A helical surface rich in alanine poses an awkward chemical problem: methyl groups give a binder little to grip, while the polar groups around them are costly to strip of water. The target here, the putative Se/S carrier protein-like domain-containing protein of Cryptobacterium curtum, presented such a surface to an antibody Fv.

Target sequence: MSSAGSALHKEHLIVPFDSTTDALALQACAQRYGLVGRLIPIPRTLSAGCGMAWKEPVAHRSLLEATLAAENLEHSAIVQMRLR

Starting Fv: VH: DVQLQESGPSLVKPSQTLSLTCSVTGDSIGGLPMSWIRKFPGNRLEYMGFVFLSGNPTYNPSLKSRISITRDTSKNQYYLDLNSVTTEDTATYYCANFIAEYWGQGTLVTVSA VL: DIVLTQSPATLSVTPGNSVSLSCRASQSVKKYLHWYQQKSHESPRLLIKYVSELVSGIPSRFSGSGSGTDFTLSINSVETEDFGMYFCQQFAGSSQTFGGGTKLEIK

Structure prediction before any mutation:
Amino acid sequence: MSSAGSALHKEHLIVPFDSTTDALALQACAQRYGLVGRLIPIPRTLSAGCGMAWKEPVAHRSLLEATLAAENLEHSAIVQMRLR
Amino acid sequence: DVQLQESGPSLVKPSQTLSLTCSVTGDSIGGLPMSWIRKFPGNRLEYMGFVFLSGNPTYNPSLKSRISITRDTSKNQYYLDLNSVTTEDTATYYCANFIAEYWGQGTLVTVSA
Amino acid sequence: DIVLTQSPATLSVTPGNSVSLSCRASQSVKKYLHWYQQKSHESPRLLIKYVSELVSGIPSRFSGSGSGTDFTLSINSVETEDFGMYFCQQFAGSSQTFGGGTKLEIK
Repeated sequence: MSSAGSALHKEHLIVPFDSTTDALALQACAQRYGLVGRLIPIPRTLSAGCGMAWKEPVAHRSLLEATLAAENLEHSAIVQMRLR
Repeated sequence: DVQLQESGPSLVKPSQTLSLTCSVTGDSIGGLPMSWIRKFPGNRLEYMGFVFLSGNPTYNPSLKSRISITRDTSKNQYYLDLNSVTTEDTATYYCANFIAEYWGQGTLVTVSA
Repeated sequence: DIVLTQSPATLSVTPGNSVSLSCRASQSVKKYLHWYQQKSHESPRLLIKYVSELVSGIPSRFSGSGSGTDFTLSINSVETEDFGMYFCQQFAGSSQTFGGGTKLEIK
């Protein structure tokens, strides 16, 4: 019963984008809002139009949701998953 | 669990500054994006403004000349100052996180001479 | 600012009947719309996130639907505990607004 999971993989929030414009808009403002994640190629288990997603620590869910809303960004449903 | 608690005076005289504090517990990250919202007599809700941990606050334009929202991250507290109040500022004041999932219990502030 | 118009202002219903509450936005809010219930002397209670996501602990008789500018909160088989005020809120961008509310009352 390891609640921490693997040292190599942690739970993350993934925000898929259909548009490169919205993905780059998030990247441009992320530090200002205190987000610590980055853009990644979309994981193969997800589908999105531009092939990009934002990866953020799960603990930042409220901050991530607030940022997406404050910047009025278009995105697909946020997914929680384990990544490297 | 995240819990929010408003505190401050329940009675303020016209022309004075209304000052309220929102204390946050159960936030393991610290620095939730926070908002102030008020409910007037007659059940009208008004969004007053918000602040993120990293950034300047954003205010409702109708209040912009009179409002200040600040924070003290070491105390996990958020503050509302509303200057030059009138009887029309009588309302129940709530703090809530930006997307309004968590609300404080509210504090009624009456502005009366 | 984005104006949210809720209708009707008051809705009288006999318990057991179903109702729908409308929230219309003056411009698209995408999916950044929440629904709240507020009973007398209580803080607002979040019912529905992002148009249609039922919040954990909220009865399944509540549901949300819509997109863009037209949104609906539905309550199947209203119970006596459901009477009170219902508000929609948009948070698309930096200017957040609330609807004027619908009062749900016993017929």

All structures and binding effects described here were computed, not measured. Antibody residues carry HC or LC for the heavy or light chain, numbered sequentially along each; unprefixed residues belong to the target.

The first mutant had phenylalanine in place of HC Asn56, glycine in place of HC Ala100 and phenylalanine in place of LC Tyr32. Only the tyrosine had made steady contacts, lying against Leu68, Ala69 and Asn72 and hydrogen-bonding to His75 and the Leu68 and Leu73 backbones. Upon these substitutions, the complex was predicted to form far less readily. No reliable binding mode emerged, so the cause remained open.

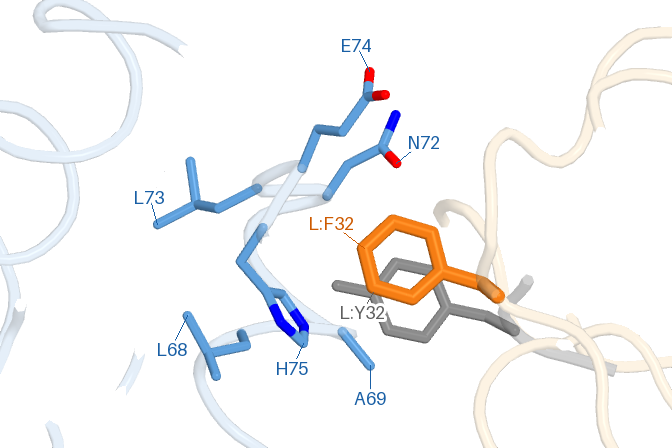
Phenylalanine (orange) in place of LC Tyr32 (gray), with target residues including Leu68, Leu73 and His75 in blue. Each close-up shows one of several predicted models, with close polar atoms joined by dashes; the text goes by what most predictions agree on, which may be fewer bonds.

Next came histidine in place of LC Ala92, which had grazed Ala69 and Asn72, and glutamate in place of LC Gly93, whose backbone had hydrogen-bonded to that of Ala69. With both made, the Fv was expected to bind far worse. Its placement was uncertain; perhaps the larger pair crowded this close approach.

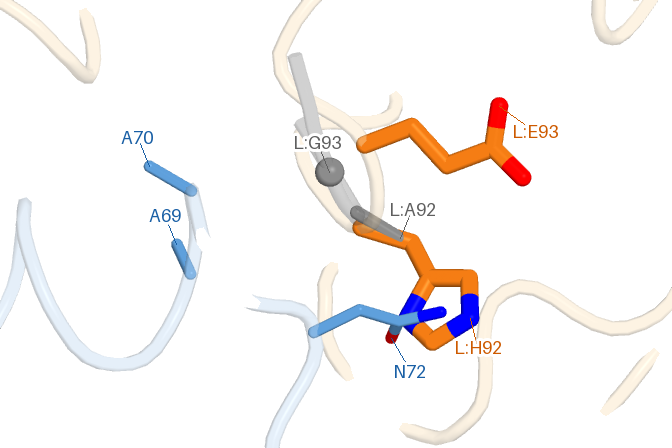
Histidine and glutamate in place of LC Ala92 and LC Gly93, overlaid on the earlier pose near Ala69 and Asn72.

Tyrosine in place of HC Gly31 and leucine in place of HC Ser54 accompanied phenylalanine in place of LC Tyr32. The glycine had lacked steady contacts, and the serine had skimmed Gln31 through Gly34. This mutant likely ranked above the start as a binder, and became the parent sequence. LC Phe32 lay against Leu68, Ala69, Asn72 and Leu73, while HC Tyr31 brushed Ser62 and Leu63, and HC Leu54 brushed Arg32. The hydrogen bonds of LC Tyr32 thus seemed dispensable, although no single substitution could claim the gain.

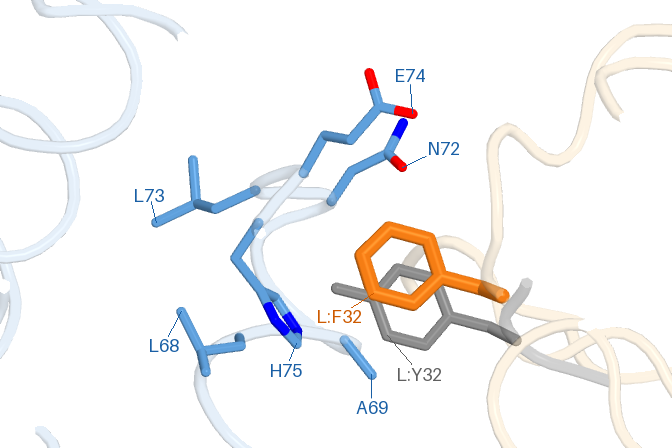
Phenylalanine in place of LC Tyr32, beside Leu68, Ala69, Asn72 and Leu73.

Serine in place of HC Ile99, which had rested on Glu65, was paired with glycine in place of LC Ser94, which had grazed Ala70. The target was predicted to be bound about as well as by the parent sequence, which was kept. Both new residues touched the target only lightly, suggesting that the isoleucine's packing mattered little.

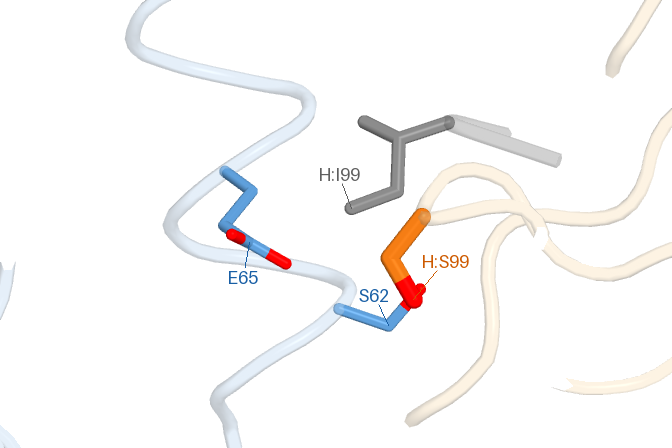
Serine in place of HC Ile99 near Ser62 and Glu65, with the earlier binder overlaid on the new pose.

Another mutant put tyrosine in place of both HC Phe98 and LC Gly93, and proline in place of HC Glu101. The phenylalanine had covered Ala66, Ala69 and Ala70; the glutamate had sat near the like-charged Glu65. Predicted binding was reduced. LC Tyr93 kept the backbone bond and added a hydrogen bond to Asn72, but HC Tyr98 covered only Ala66. Lost alanine packing may have outweighed any relief of repulsion.

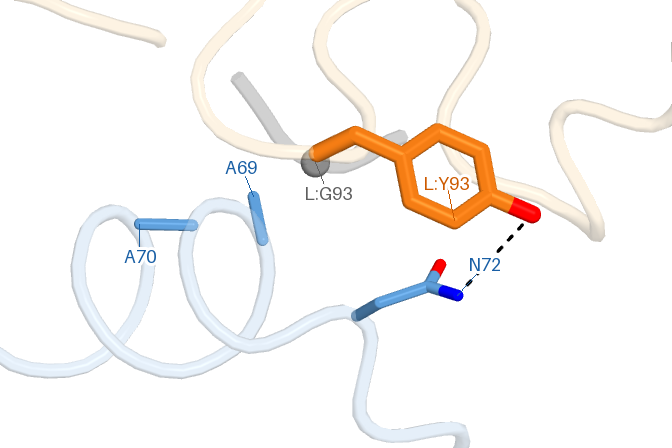
Tyrosine in place of LC Gly93, beside Ala69 and Asn72.

Glutamate in place of HC Tyr31 and phenylalanine in place of HC Leu54, both lightly engaged positions, came with leucine in place of LC Lys49, a framework residue salt-bridged to Glu65. The modelled complex formed far less readily. The pose shifted: HC Phe54 met Tyr33, but the salt bridge vanished, HC Phe98 left Ala70 and LC Lys30 lost its bond to the Asn72 backbone. New packing apparently could not compensate.

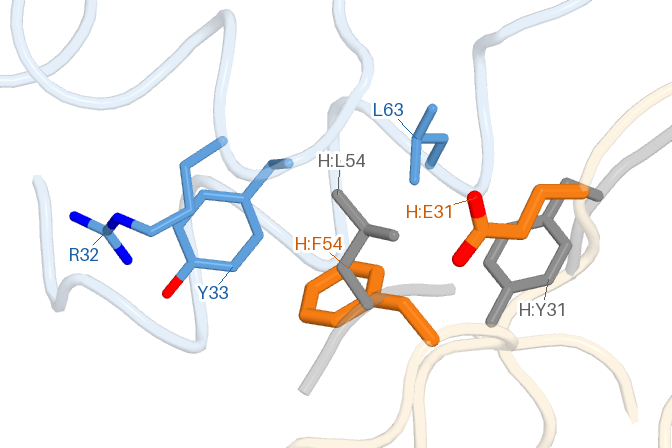
Glutamate and phenylalanine in place of HC Tyr31 and HC Leu54, with Arg32, Tyr33 and Leu63.

Tyrosine in place of HC Leu32, which had brushed Ser62, joined glutamate in place of the alanine-covering HC Phe98 and glycine in place of HC Ile99, the neighbour of Glu65. So altered, the Fv was expected to bind far worse. No dependable complex was found. A carboxylate over methyl groups would plausibly shed water without gaining a partner.

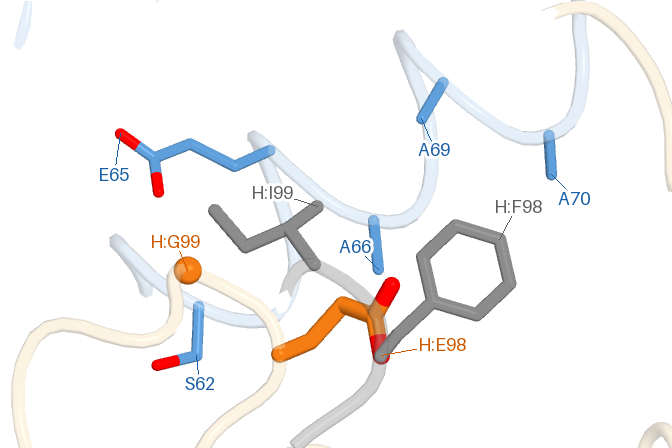
Glutamate and glycine in place of HC Phe98 and HC Ile99, near Glu65, Ala66, Ala69 and Ala70.

Phenylalanine in place of LC Lys30 was combined with methionine in place of LC Phe32. The lysine had bonded to the Asn72 backbone and lain along Asn72 and Glu74; the ring had covered the patch around Leu68. This mutant likely ranked far below the parent sequence. Its geometry was unresolved, but losing a hydrogen-bond donor and a flat packing face together was a plausible cause.

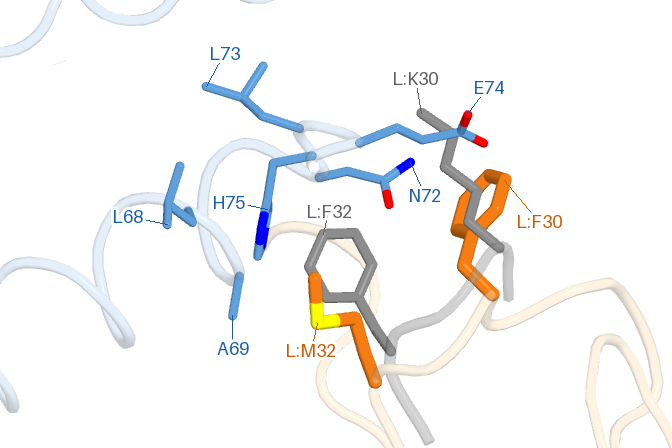
Phenylalanine and methionine in place of LC Lys30 and LC Phe32, near Leu68, Asn72 and Glu74.

Then came tyrosine in place of HC Leu54, beside Arg32, with tryptophan in place of LC Lys49 and threonine in place of LC Tyr50, both polar partners of Glu65. The target was predicted to be bound far worse than by the parent sequence. No trustworthy structure was available to explain why.

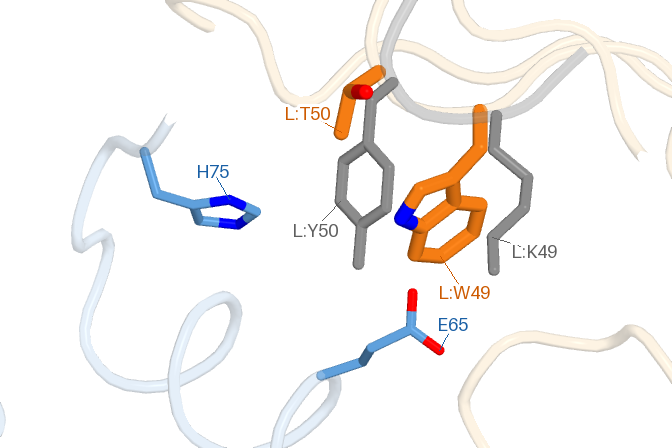
Tryptophan and threonine in place of LC Lys49 and LC Tyr50, overlaid on the earlier pose near Glu65 and His75.

Tyrosine in place of HC Leu32, near Ser62, returned with leucine in place of HC Phe98, over the alanines. Computed binding was greatly reduced, and the Fv found no clear seat. Hydrophobicity alone may not have replaced the ring, though the tyrosine could also have been responsible.

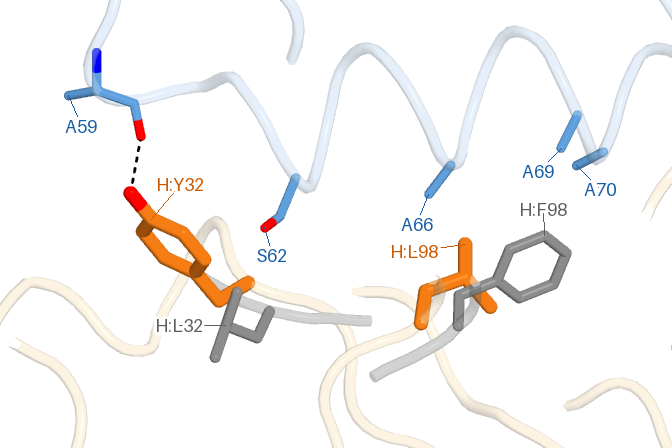
Tyrosine and leucine in place of HC Leu32 and HC Phe98, with Ser62, Ala66, Ala69 and Ala70.

Tryptophan went in place of both HC Phe98 and LC Tyr50, the latter a contact of Glu65 and His75, with tyrosine in place of LC Phe32. The complex was predicted to form far less readily. HC Trp98 still covered the alanines, and both new LC residues made hydrogen bonds, but HC Phe52 lost Thr67 and Ala70. The larger rings may have displaced neighbouring packing.

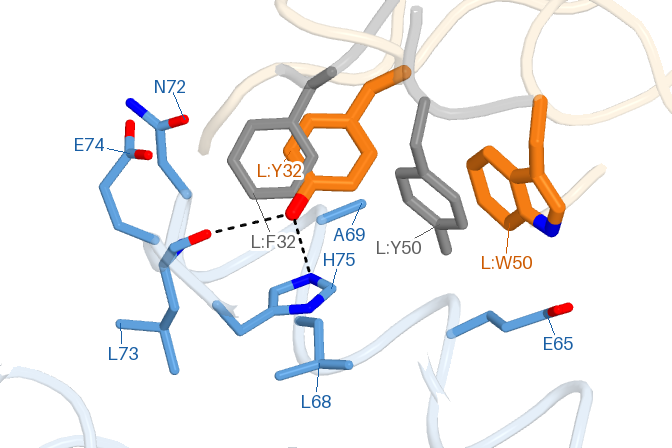
Tyrosine and tryptophan in place of LC Phe32 and LC Tyr50, near Glu65, Ala69 and His75.

Isoleucine in place of HC Leu32, valine in place of LC Tyr50 and asparagine in place of LC Gly93 changed residues that had met Ser62, Glu65 and Ala69, respectively. The resulting Fv was expected to bind far worse. It could not be placed reliably, so contacts offered no explanation.

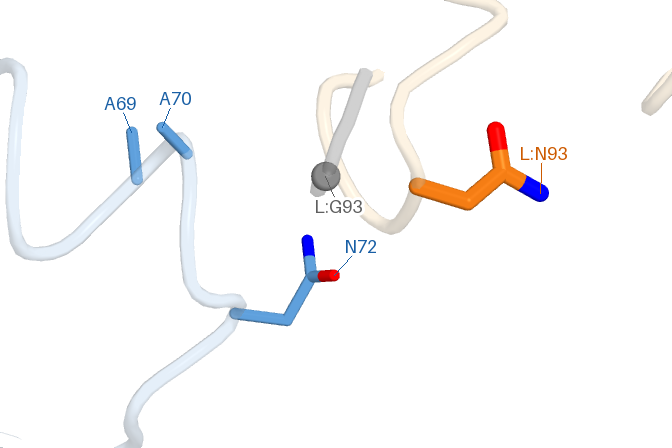
Asparagine in place of LC Gly93, beside Ala69, Ala70 and Asn72.

Threonine in place of HC Phe52, whose ring had spanned Tyr33, Leu63, Ala66, Thr67 and Ala70, came with isoleucine in place of the peripheral HC Tyr31 and HC Leu54. The mutant likely ranked far below the parent sequence. Its pose was uncertain, but a small polar side chain probably could not cover so broad a patch.

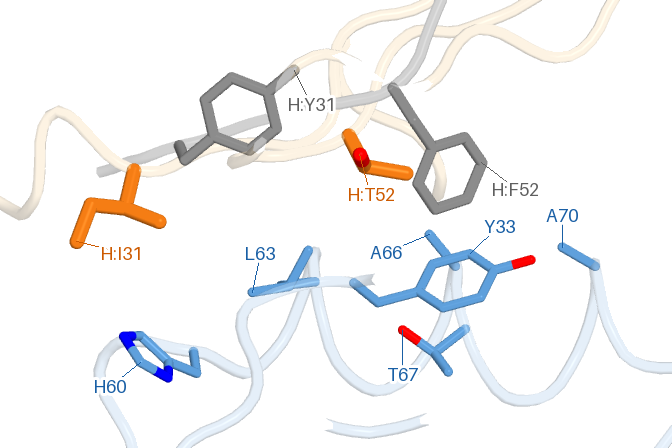
Threonine and isoleucine in place of HC Phe52 and HC Tyr31, near Tyr33, His60, Leu63 and Thr67.

Leucine in place of HC Phe52 and tyrosine in place of HC Phe98 altered both rings over Ala66 and Ala70, alongside asparagine in place of LC Gly93. The target was predicted to be bound worse than by the parent sequence. LC Asn93 preserved the backbone bond, but HC Leu52 retained only Tyr33 and HC Tyr98 only Ala66, again suggesting a cost to uncovering the helix.

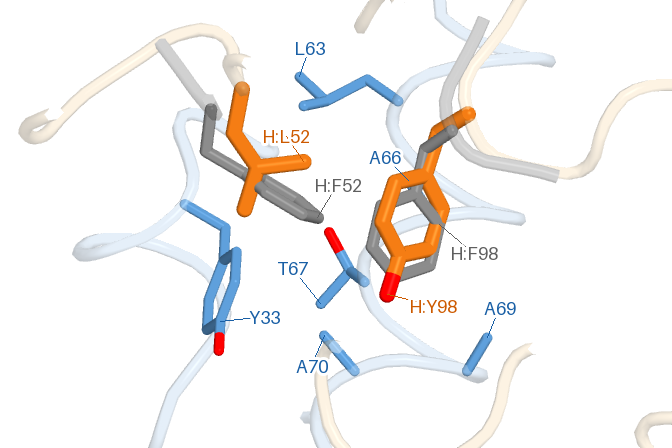
Leucine and tyrosine in place of HC Phe52 and HC Phe98, with Tyr33, Ala66 and Ala70.

Serine returned in place of HC Leu54, beside Arg32, with isoleucine in place of HC Phe98, on the alanine patch. Predicted binding was sharply reduced, with no convincing pose. Because the starting Fv had accommodated this serine, suspicion fell mainly on exchanging a flat ring for a branched chain.

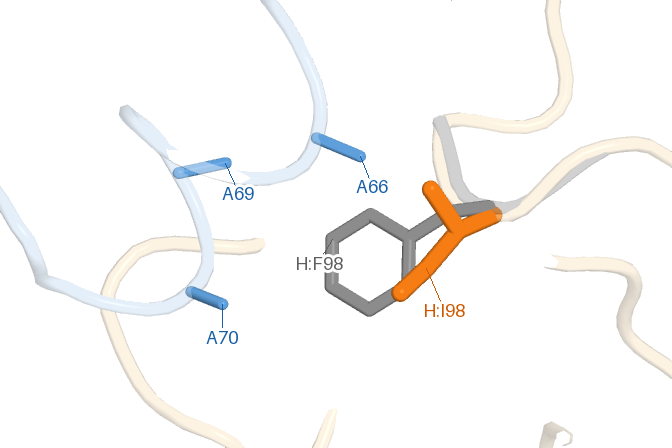
Isoleucine in place of HC Phe98, overlaid on the earlier pose near Ala66, Ala69 and Ala70.

A further mutant carried tyrosine in place of HC Leu32, phenylalanine in place of LC Glu53, which had rested on Ala77, and leucine in place of LC Gly93, the partner of Ala69. The modelled complex formed far less readily. HC Tyr32 settled against Ser62, but LC Phe53 made no steady contact, and the bonds from LC Gly93 to Ala69 and LC Lys30 to Asn72 disappeared. Disturbing this end of the helix probably contributed.

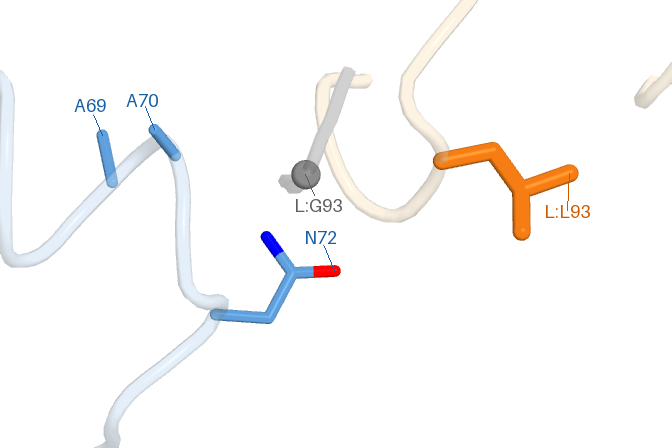
Leucine in place of LC Gly93, beside Ala69 and Asn72.

Serine in place of HC Ile99, which had leaned on Glu65, reappeared with glutamate in place of LC Val55, which had no steady contact. This Fv was expected to bind better, and became the parent sequence. Neither new residue steadily touched the target, and LC Lys49 and LC Tyr50 lost their bonds to Glu65, so contacts did not explain the gain.

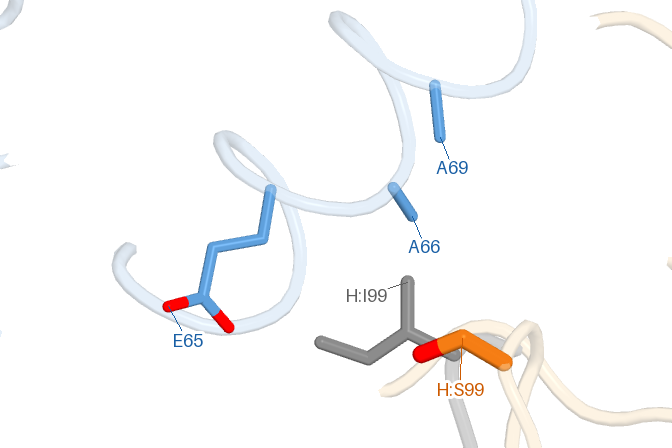
Serine in place of HC Ile99, near Glu65, Ala66 and Ala69.

Alanine in place of HC Pro33 came with asparagine in place of LC Lys31 and serine in place of LC Ala92. The proline had fitted against Ser62, Leu63 and Ala66; the others had made little or no contact. The mutant likely ranked below the parent sequence. The new residues hydrogen-bonded to Ser62, His75 and Asn72, respectively, but this apparently did not repay the loss of the proline's packing and of the contact between HC Phe98 and Ala70.

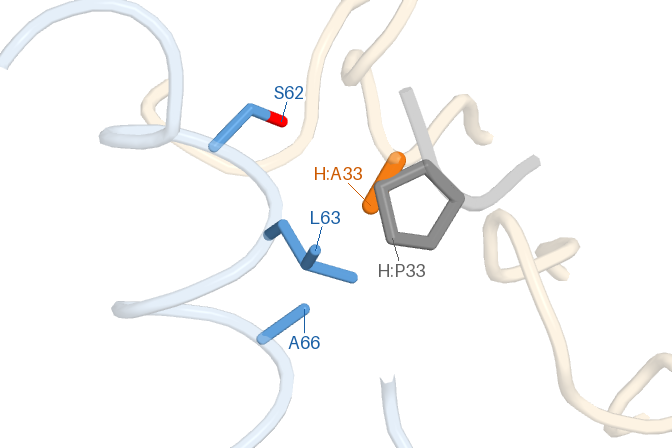
Alanine in place of HC Pro33, beside Ser62, Leu63 and Ala66.

The best design therefore carried forward HC Tyr31, HC Leu54, HC Ser99, LC Phe32 and LC Glu55. It was predicted to bind far better than the start, through a confidently modelled interface in which HC Tyr31 rested on His60.

Final Fv: VH: DVQLQESGPSLVKPSQTLSLTCSVTGDSIGYLPMSWIRKFPGNRLEYMGFVFLLGNPTYNPSLKSRISITRDTSKNQYYLDLNSVTTEDTATYYCANFSAEYWGQGTLVTVSA VL: DIVLTQSPATLSVTPGNSVSLSCRASQSVKKFLHWYQQKSHESPRLLIKYVSELESGIPSRFSGSGSGTDFTLSINSVETEDFGMYFCQQFAGSSQTFGGGTKLEIK

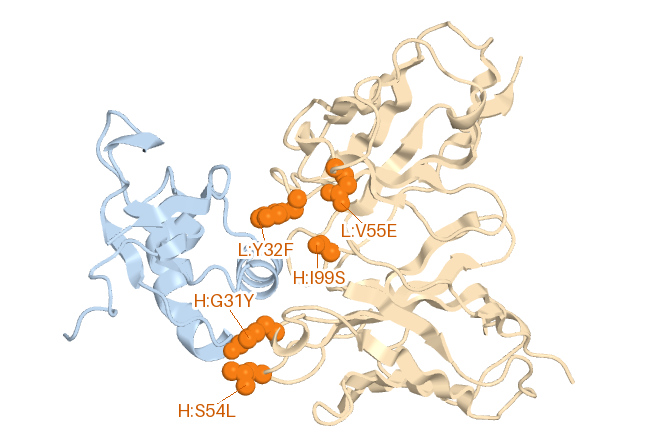
The final complex, with the target pale blue, the binder pale orange and side chains that differ from the start as orange spheres.

Overall, the predictions favored close nonpolar coverage of the helix: phenylalanine at HC 52 over Tyr33, Leu63 and Thr67, at HC 98 over Ala66, Ala69 and Ala70, and at LC 32 and LC 91 around Ala69, with proline at HC 33. Hydrogen bonds from LC Gly93 and LC Lys30 to the target backbone completed the preferred interface, whereas bonds to Glu65 seemed dispensable. Because substitutions came in groups, these preferences remained inferences. The predictions argued against shrinking either HC ring, making HC 98 larger or more polar, and trading helix packing for extra hydrogen bonds.